# Shaping a Minibinder for a Peptidoglycan Lytic Exotransglycosylase

A tyrosine sits on a loop beside a helix that mixes hydrophobic and charged side chains. This is our site on the target, a peptidoglycan lytic exotransglycosylase from Enterobacteriaceae. All structures and binding effects here come from computation, and none from the bench.

Target: MDGVLPDLQPLFEKYAQEIDWRLLAAISYQESHWDPLATSPTGVRGLMMLTKNTAQSLGLTDRTDAEQSISGGVRYIQDMMGKVPETVPEEERIWFALAAYNMGYAHMLDARALTVKTRGNPDSWADVKQRLPLLSQKQYYSKLTYGYARGHEAYAYVENIRKYQISLVGYLQEKEKQAAEAIKLAQDYPAVSPAEFDTETFPFSSFLSQPSSNYLSHSPSLPFSLKKKDEN

Starting binder: MSRNELEGVVKDMLKAAKSGDPGDIREFLEKYGKLDFTEEDFDEMEKMLEKRYKEAKDEKEKEDVQNALEILIRLRAKHLQ

Predicted complex (target, then binder):
Amino acid sequence: MDGVLPDLQPLFEKYAQEIDWRLLAAISYQESHWDPLATSPTGVRGLMMLTKNTAQSLGLTDRTDAEQSISGGVRYIQDMMGKVPETVPEEERIWFALAAYNMGYAHMLDARALTVKTRGNPDSWADVKQRLPLLSQKQYYSKLTYGYARGHEAYAYVENIRKYQISLVGYLQEKEKQAAEAIKLAQDYPAVSPAEFDTETFPFSSFLSQPSSNYLSHSPSLPFSLKKKDEN
Amino acid sequence: MSRNELEGVVKDMLKAAKSGDPGDIREFLEKYGKLDFTEEDFDEMEKMLEKRYKEAKDEKEKEDVQNALEILIRLRAKHLQ
């Protein structure tokens, strides 16, 4: 797994545009665990888990090609970003876009409408995300324009991505710190090479703030990590 | 408000949605943000838009109605303030 991120990082950086490449990497991890050949039972495929129809509309010829999947996924995320109302704070627009990416723009409108109807702020991710699970409950979705949605899955989807981004940033910062210490140690002790202190073998999941074995080994799927039990 | 008055609001909402101009949307919200809508009024306007969505014949009409539903969310939120 540690070797997978270095191979993919140049592509994330190249195609992220205005999105933080570490957030893009977190999105791709949630979608495919960085497996370019990932395929779901419903037929979505690749690093960004695009449907055949979405890939076709984006002009992609191979959903399992890492570059095509990443570039196409970013374009689709940017399309969703363009639909987010201007009244949403800039730093929160991506969370609404990701909810729309996962469950569709129509159901994201239902979540915002339900938020207003229940006296919440439809421009606040904190408020809107708490209404997402209600979209799967008949007493709520029967009164919404677009009907049933798997809103609890959309909630977990976005919140997992937020957690993965935090963990990835922490992992990269720790890796940079350890590399700098190894270089300094090699300068002080020339017989020891910097490569012997390289931390690239540390698993990505070891930086998650919640090392639940359930959380890491089951659903949502993550590389293996550490800690104990209360995990998620 | 009467049903005919609410139909007029929905028609103006759709006109603003179809234009796509932020200034037209702002003008709509200023014009109608002054009125005292009840929750029943908002529910009725929402039903009018839902009907138009179900009757829409192409993706352009669906998109226009979705944009109007977004404007309705903003009008309703403004009324709560």

The binder has 81 residues, so any higher number below belongs to the target. Each design builds on the current lead, initially the starting binder, which meets the site with helices 3 and 4.

## E50Y and Y53F

On helix 3, E50 hydrogen-bonds to target T145, and Y53 rests against the loop tyrosine, Y146. What do E50Y and Y53F do?

Prediction: Predicted affinity falls sharply. Both positions still touch their partners, but the hydrogen bond is gone. Added bulk at 50 or the missing hydroxyl at 53 could be responsible.

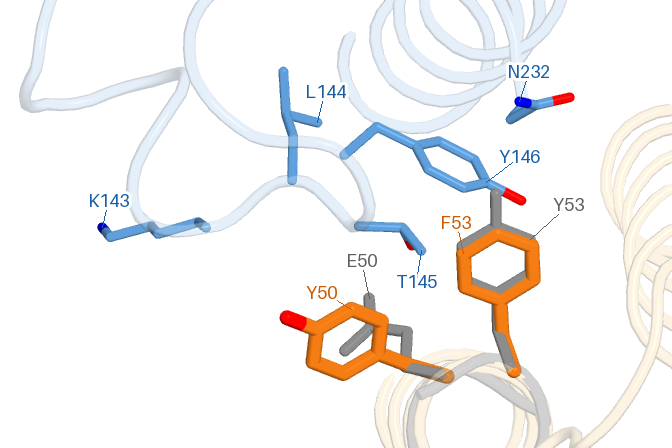
E50Y and Y53F near target T145 and Y146, with old side chains gray, new ones orange and target residues blue. Here and below, any dashes link polar atoms that lie close in one sampled model; only those that persist from model to model count as bonds in the text.

## E50I and I73L

I73, on helix 4, nestles among target L109, R112, A113 and P122. What if I73L accompanies E50I, beside T145?

Prediction: This design is expected to be a much weaker binder. I50 touches T145 without a hydrogen bond, while L73 trades L109 and A113 for V116. Isoleucine's branching may suit this hollow better.

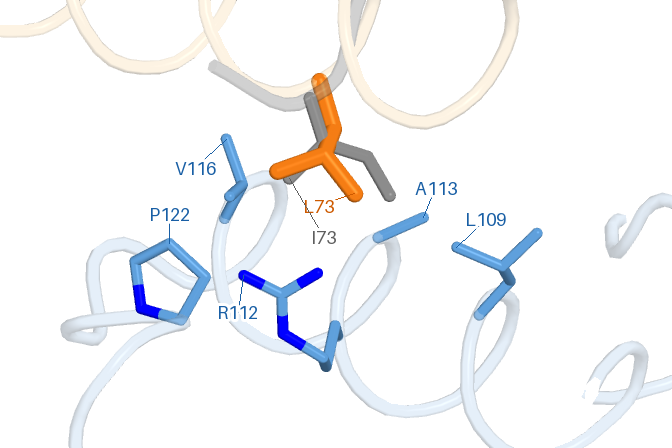
I73L among target L109, R112, A113, V116 and P122.

## E39D and L80F

E39, on helix 3, has no steady partner, and L80, on helix 4, touches target V116 and R119. How do E39D and L80F fare?

Prediction: The pair is expected to enhance affinity and gives the new lead. D39 forms a salt bridge with R119, and F80 lies against the same arginine, so either may help. E50 loses its hydrogen bond, which suggests that bond is dispensable.

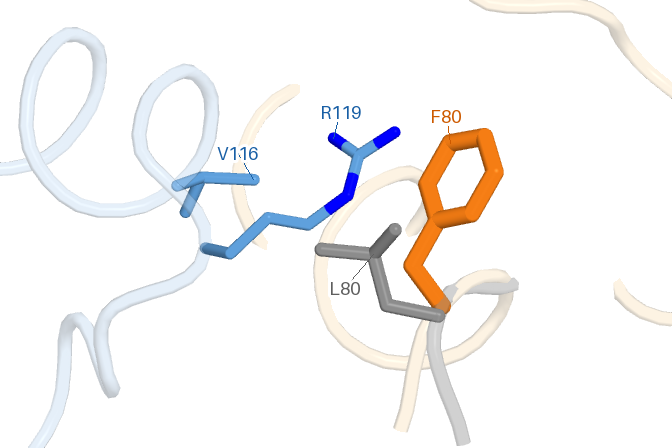
L80F beside target V116 and R119.

## R76W and F80L

On helix 4, R76 touches target V116 near the like-charged K117, while F80 meets R119. What follows from R76W with F80L?

Prediction: Predicted affinity is about level, and the current lead stays. W76 contacts V116 and K117, and L80 contacts V116 and R119. Relief from repulsion might offset the loss of phenylalanine, or both may matter little.

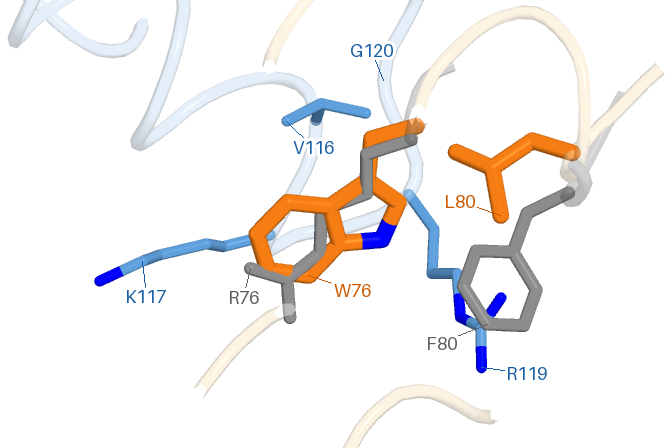
R76W and F80L near target V116, K117 and R119.

## P22K and Q66H

P22, on helix 2, makes no lasting contact, while Q66, on helix 4, touches target Y105 and L109. Do P22K and Q66H help or hurt?

Prediction: Predicted affinity rises, and both mutations carry forward. K22 forms a salt bridge with target E86. H66 keeps glutamine's partners, adds A106 and hydrogen-bonds to Y146. The charge pair, the ring's fit or both could explain the gain.

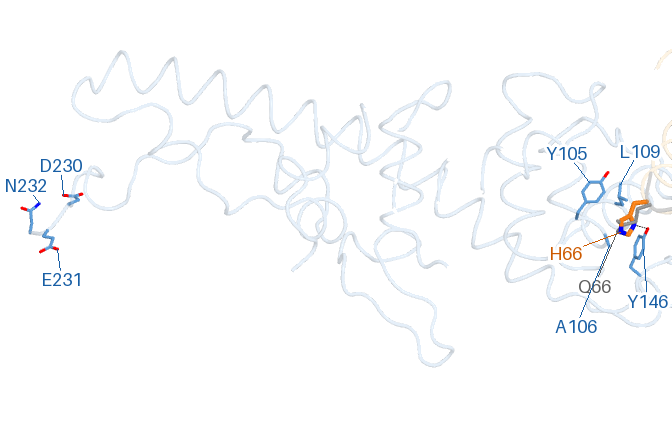
Q66H among target Y105, A106, L109 and Y146.

## I73Y and F80D

I73 occupies the hollow by target A113, and F80 leans on R119. What happens with I73Y and F80D?

Prediction: The change is computed to be highly unfavorable, and no reliable binding arrangement emerges. Tyrosine may be too large for the hollow, although aspartate also removes a packing surface.

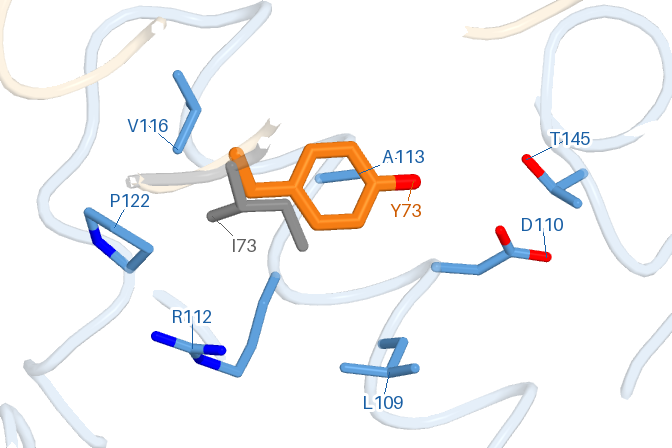
I73Y overlaid on the current lead's pose, near target L109, R112, A113 and P122.

## D39W and E50D

D39 pairs with target R119, and E50 touches T145. Where do D39W and E50D take us?

Prediction: Predicted affinity falls steeply. W39 lies against K117, and D50 hydrogen-bonds to T145. These contacts may be poor compensation for the lost R119 salt bridge.

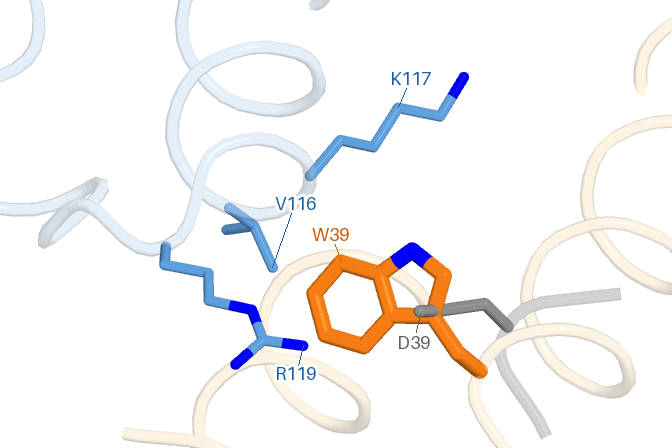
D39W near target V116, K117 and R119.

## I73Y and F80Y

Consider again I73, between target L109 and P122, and F80, against R119. What if both become tyrosine?

Prediction: The result is expected to be a far weaker binder, and its placement is uncertain. Position 80 stays aromatic this time, so suspicion grows that Y73 crowds the site.

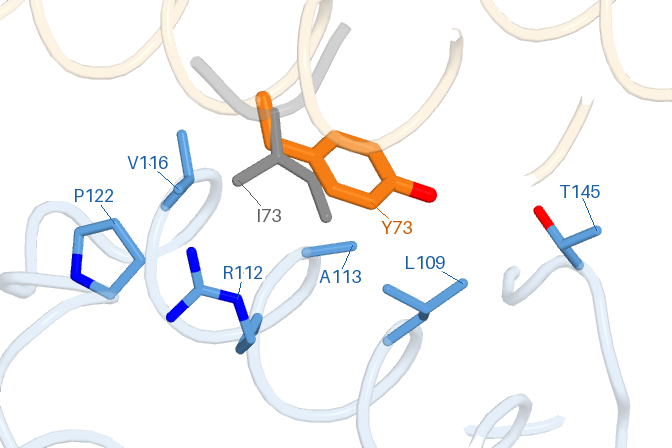
I73Y among target L109, R112, A113, V116 and P122.

## E50A and I73K

E50 rests on target T145, and I73's neighbors include L109 and R112. How does the site receive E50A with I73K?

Prediction: These mutations are expected to reduce affinity greatly, leaving no trustworthy pose. Lysine plausibly suffers from bringing a positive charge into a largely nonpolar spot beside R112.

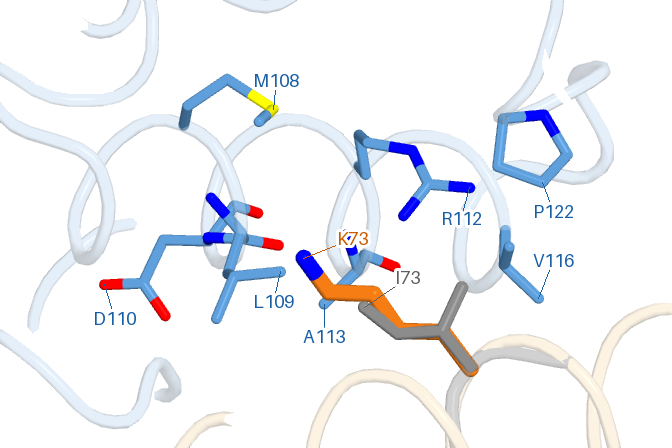
I73K overlaid on the current lead's pose, near target L109, R112, A113 and P122.

## D39E and I73E

D39 bridges to target R119, and I73 lies against another arginine, R112. What does glutamate do at both positions?

Prediction: The pair is computed to be strongly unfavorable, and the binder cannot be placed with confidence. Burying a carboxylate at 73 probably costs more than R112 repays, though the longer side chain at 39 may contribute.

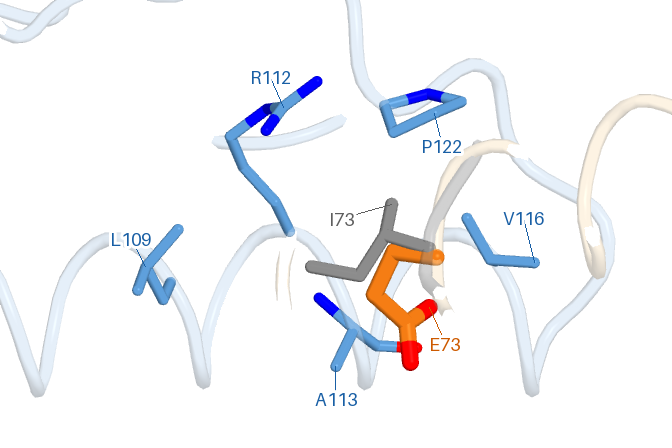
I73E overlaid on the current lead's pose, near target L109, R112, A113 and P122.

## E46M and R76W

E46, on helix 3, forms a salt bridge with target K117 but sits near the acidic D110. R76 touches V116, close to the positive K117 and R119. What comes of E46M with R76W?

Prediction: This design is expected to be a stronger binder and becomes the current lead. M46 fits against A113 and L144, with a backbone hydrogen bond to T145, and W76 covers V116 and K117. Binder D43 now pairs with K117, while binder K47 reaches S142 and K143. Exchanging like-charge neighbors for nonpolar packing is a likely reason.

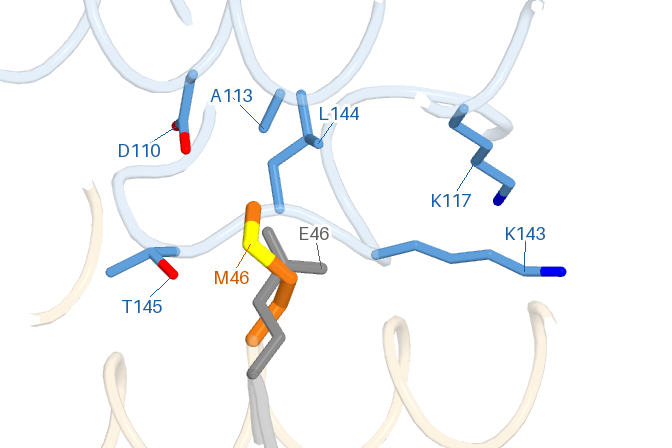
E46M among target D110, A113, K117, L144 and T145.

## L69M and E70Y

On helix 4, L69 touches target L109 and Y146, while E70 meets P85 and forms a salt bridge with R112. What is the effect of L69M and E70Y?

Prediction: Predicted affinity falls a long way, with no dependable pose to inspect. Tyrosine cannot keep the salt bridge, and methionine may fit less well than leucine.

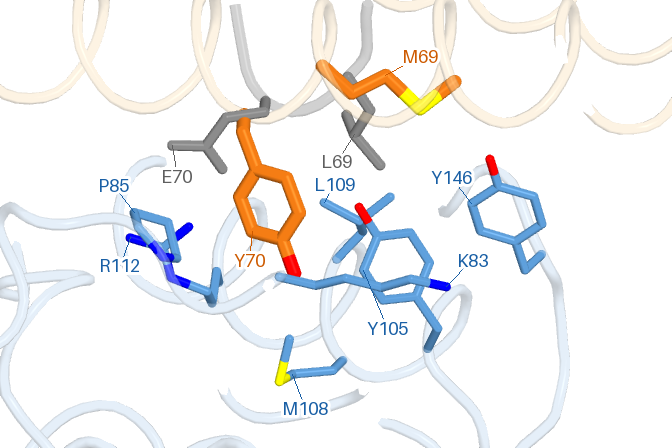
L69M and E70Y near target P85, L109, R112 and Y146.

## L69M and A77M

Suppose L69M, beside target L109 and Y146, comes instead with A77M, which replaces a helix 4 alanine touching V116. What then?

Prediction: The combination is computed to be very unfavorable. M69 keeps leucine's partners and M77 adds P122, but binder M46 loses its hold on A113, L144 and T145. The longer side chains may nudge helix 3 out of position.

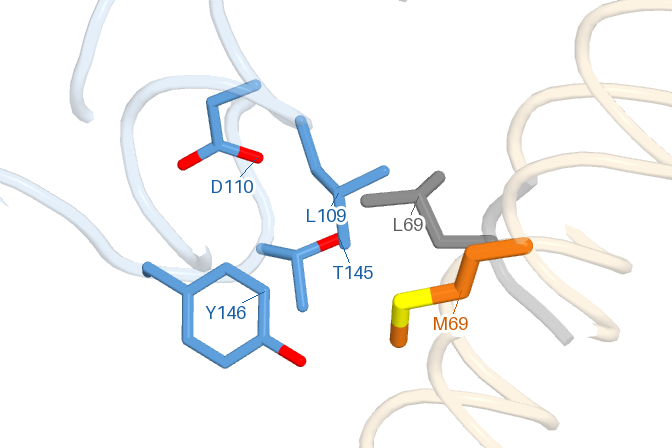
L69M near target L109, D110, T145 and Y146.

## M46V and H66Y

M46 spans target A113 and L144, and H66 hydrogen-bonds to Y146. How do M46V and H66Y compare?

Prediction: They are expected to reduce affinity substantially. V46 touches L144 and T145 but lacks the A113 contact and the backbone hydrogen bond. Y66 keeps histidine's neighbors without bonding to Y146. Losses at either position could account for the drop.

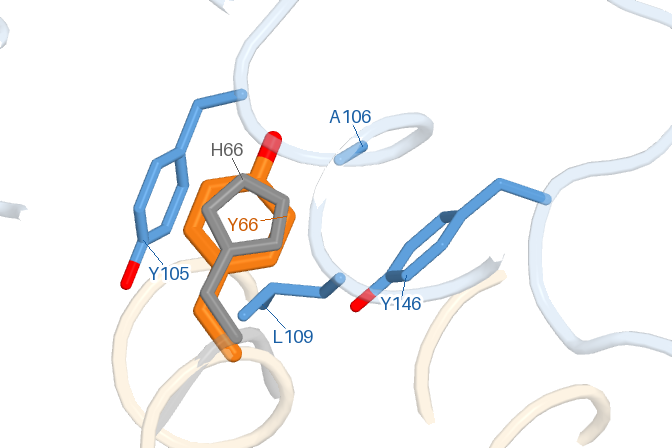
H66Y among target Y105, A106, L109 and Y146.

## K22R and E50A

K22 pairs with target E86, and E50 lies against T145. What should we expect from K22R and E50A?

Prediction: Predicted affinity is essentially unchanged, so the current lead stands. R22 preserves the salt bridge, and A50 still touches T145. Binder F42 gains contacts as K47 loses its own. Apparently either positive residue serves at 22, and glutamate is optional at 50.

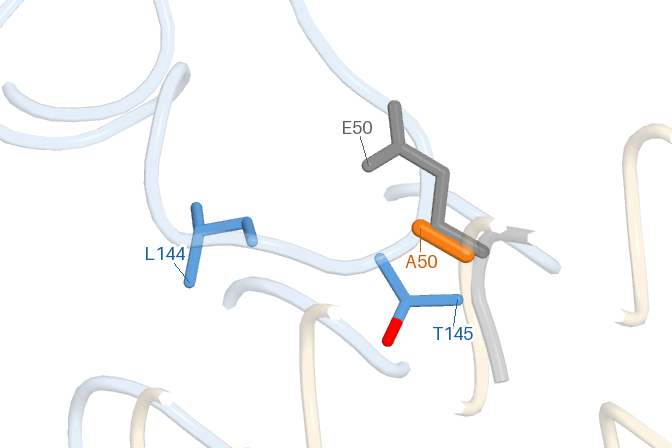
E50A beside target L144 and T145.

## D43Q and F80Y

D43, on helix 3, holds the salt bridge to target K117, and F80 rests on R119. What do D43Q and F80Y bring?

Prediction: This design is expected to be a much weaker binder, with no convincing bound position. Neutral glutamine may leave K117 without a countercharge, or the added hydroxyl at 80 may be poorly accommodated.

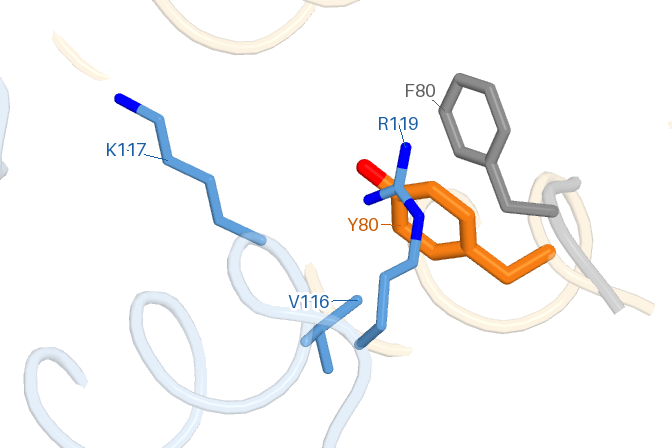
F80Y overlaid on the current lead's pose, near target V116, K117 and R119.

## What does this target want?

The best design carries P22K, E39D, E46M, Q66H, R76W and L80F. It is expected to be a far stronger binder than the start, and its interface is modelled with confidence.

Final binder: MSRNELEGVVKDMLKAAKSGDKGDIREFLEKYGKLDFTDEDFDEMMKMLEKRYKEAKDEKEKEDVHNALEILIRLWAKHFQ

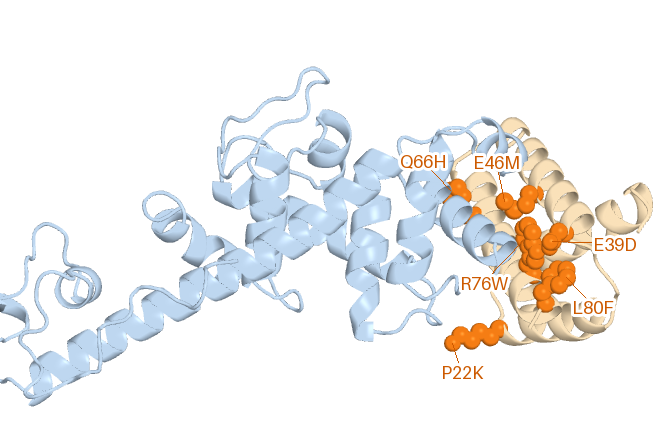
The final complex, with the target pale blue, the binder pale orange and the mutated side chains as orange spheres.

The predictions favor a nonpolar center: isoleucine at binder position 73 against target R112, A113 and P122, methionine at 46 reaching A113 and L144, and leucine at 69 on L109. Histidine at 66 bonds to Y146, and aromatic rings at 76 and 80 cover V116, K117 and R119. Around this center they favor complementary charges, with lysine or arginine at 22 facing E86, and acidic residues at 39, 43 and 70 facing R119, K117 and R112, respectively.

They argue against removing those salt bridges, lengthening 69 and 77 together, or replacing I73, whether with a charge, a ring or even leucine. Because the mutations come in pairs, each single-position preference remains an inference.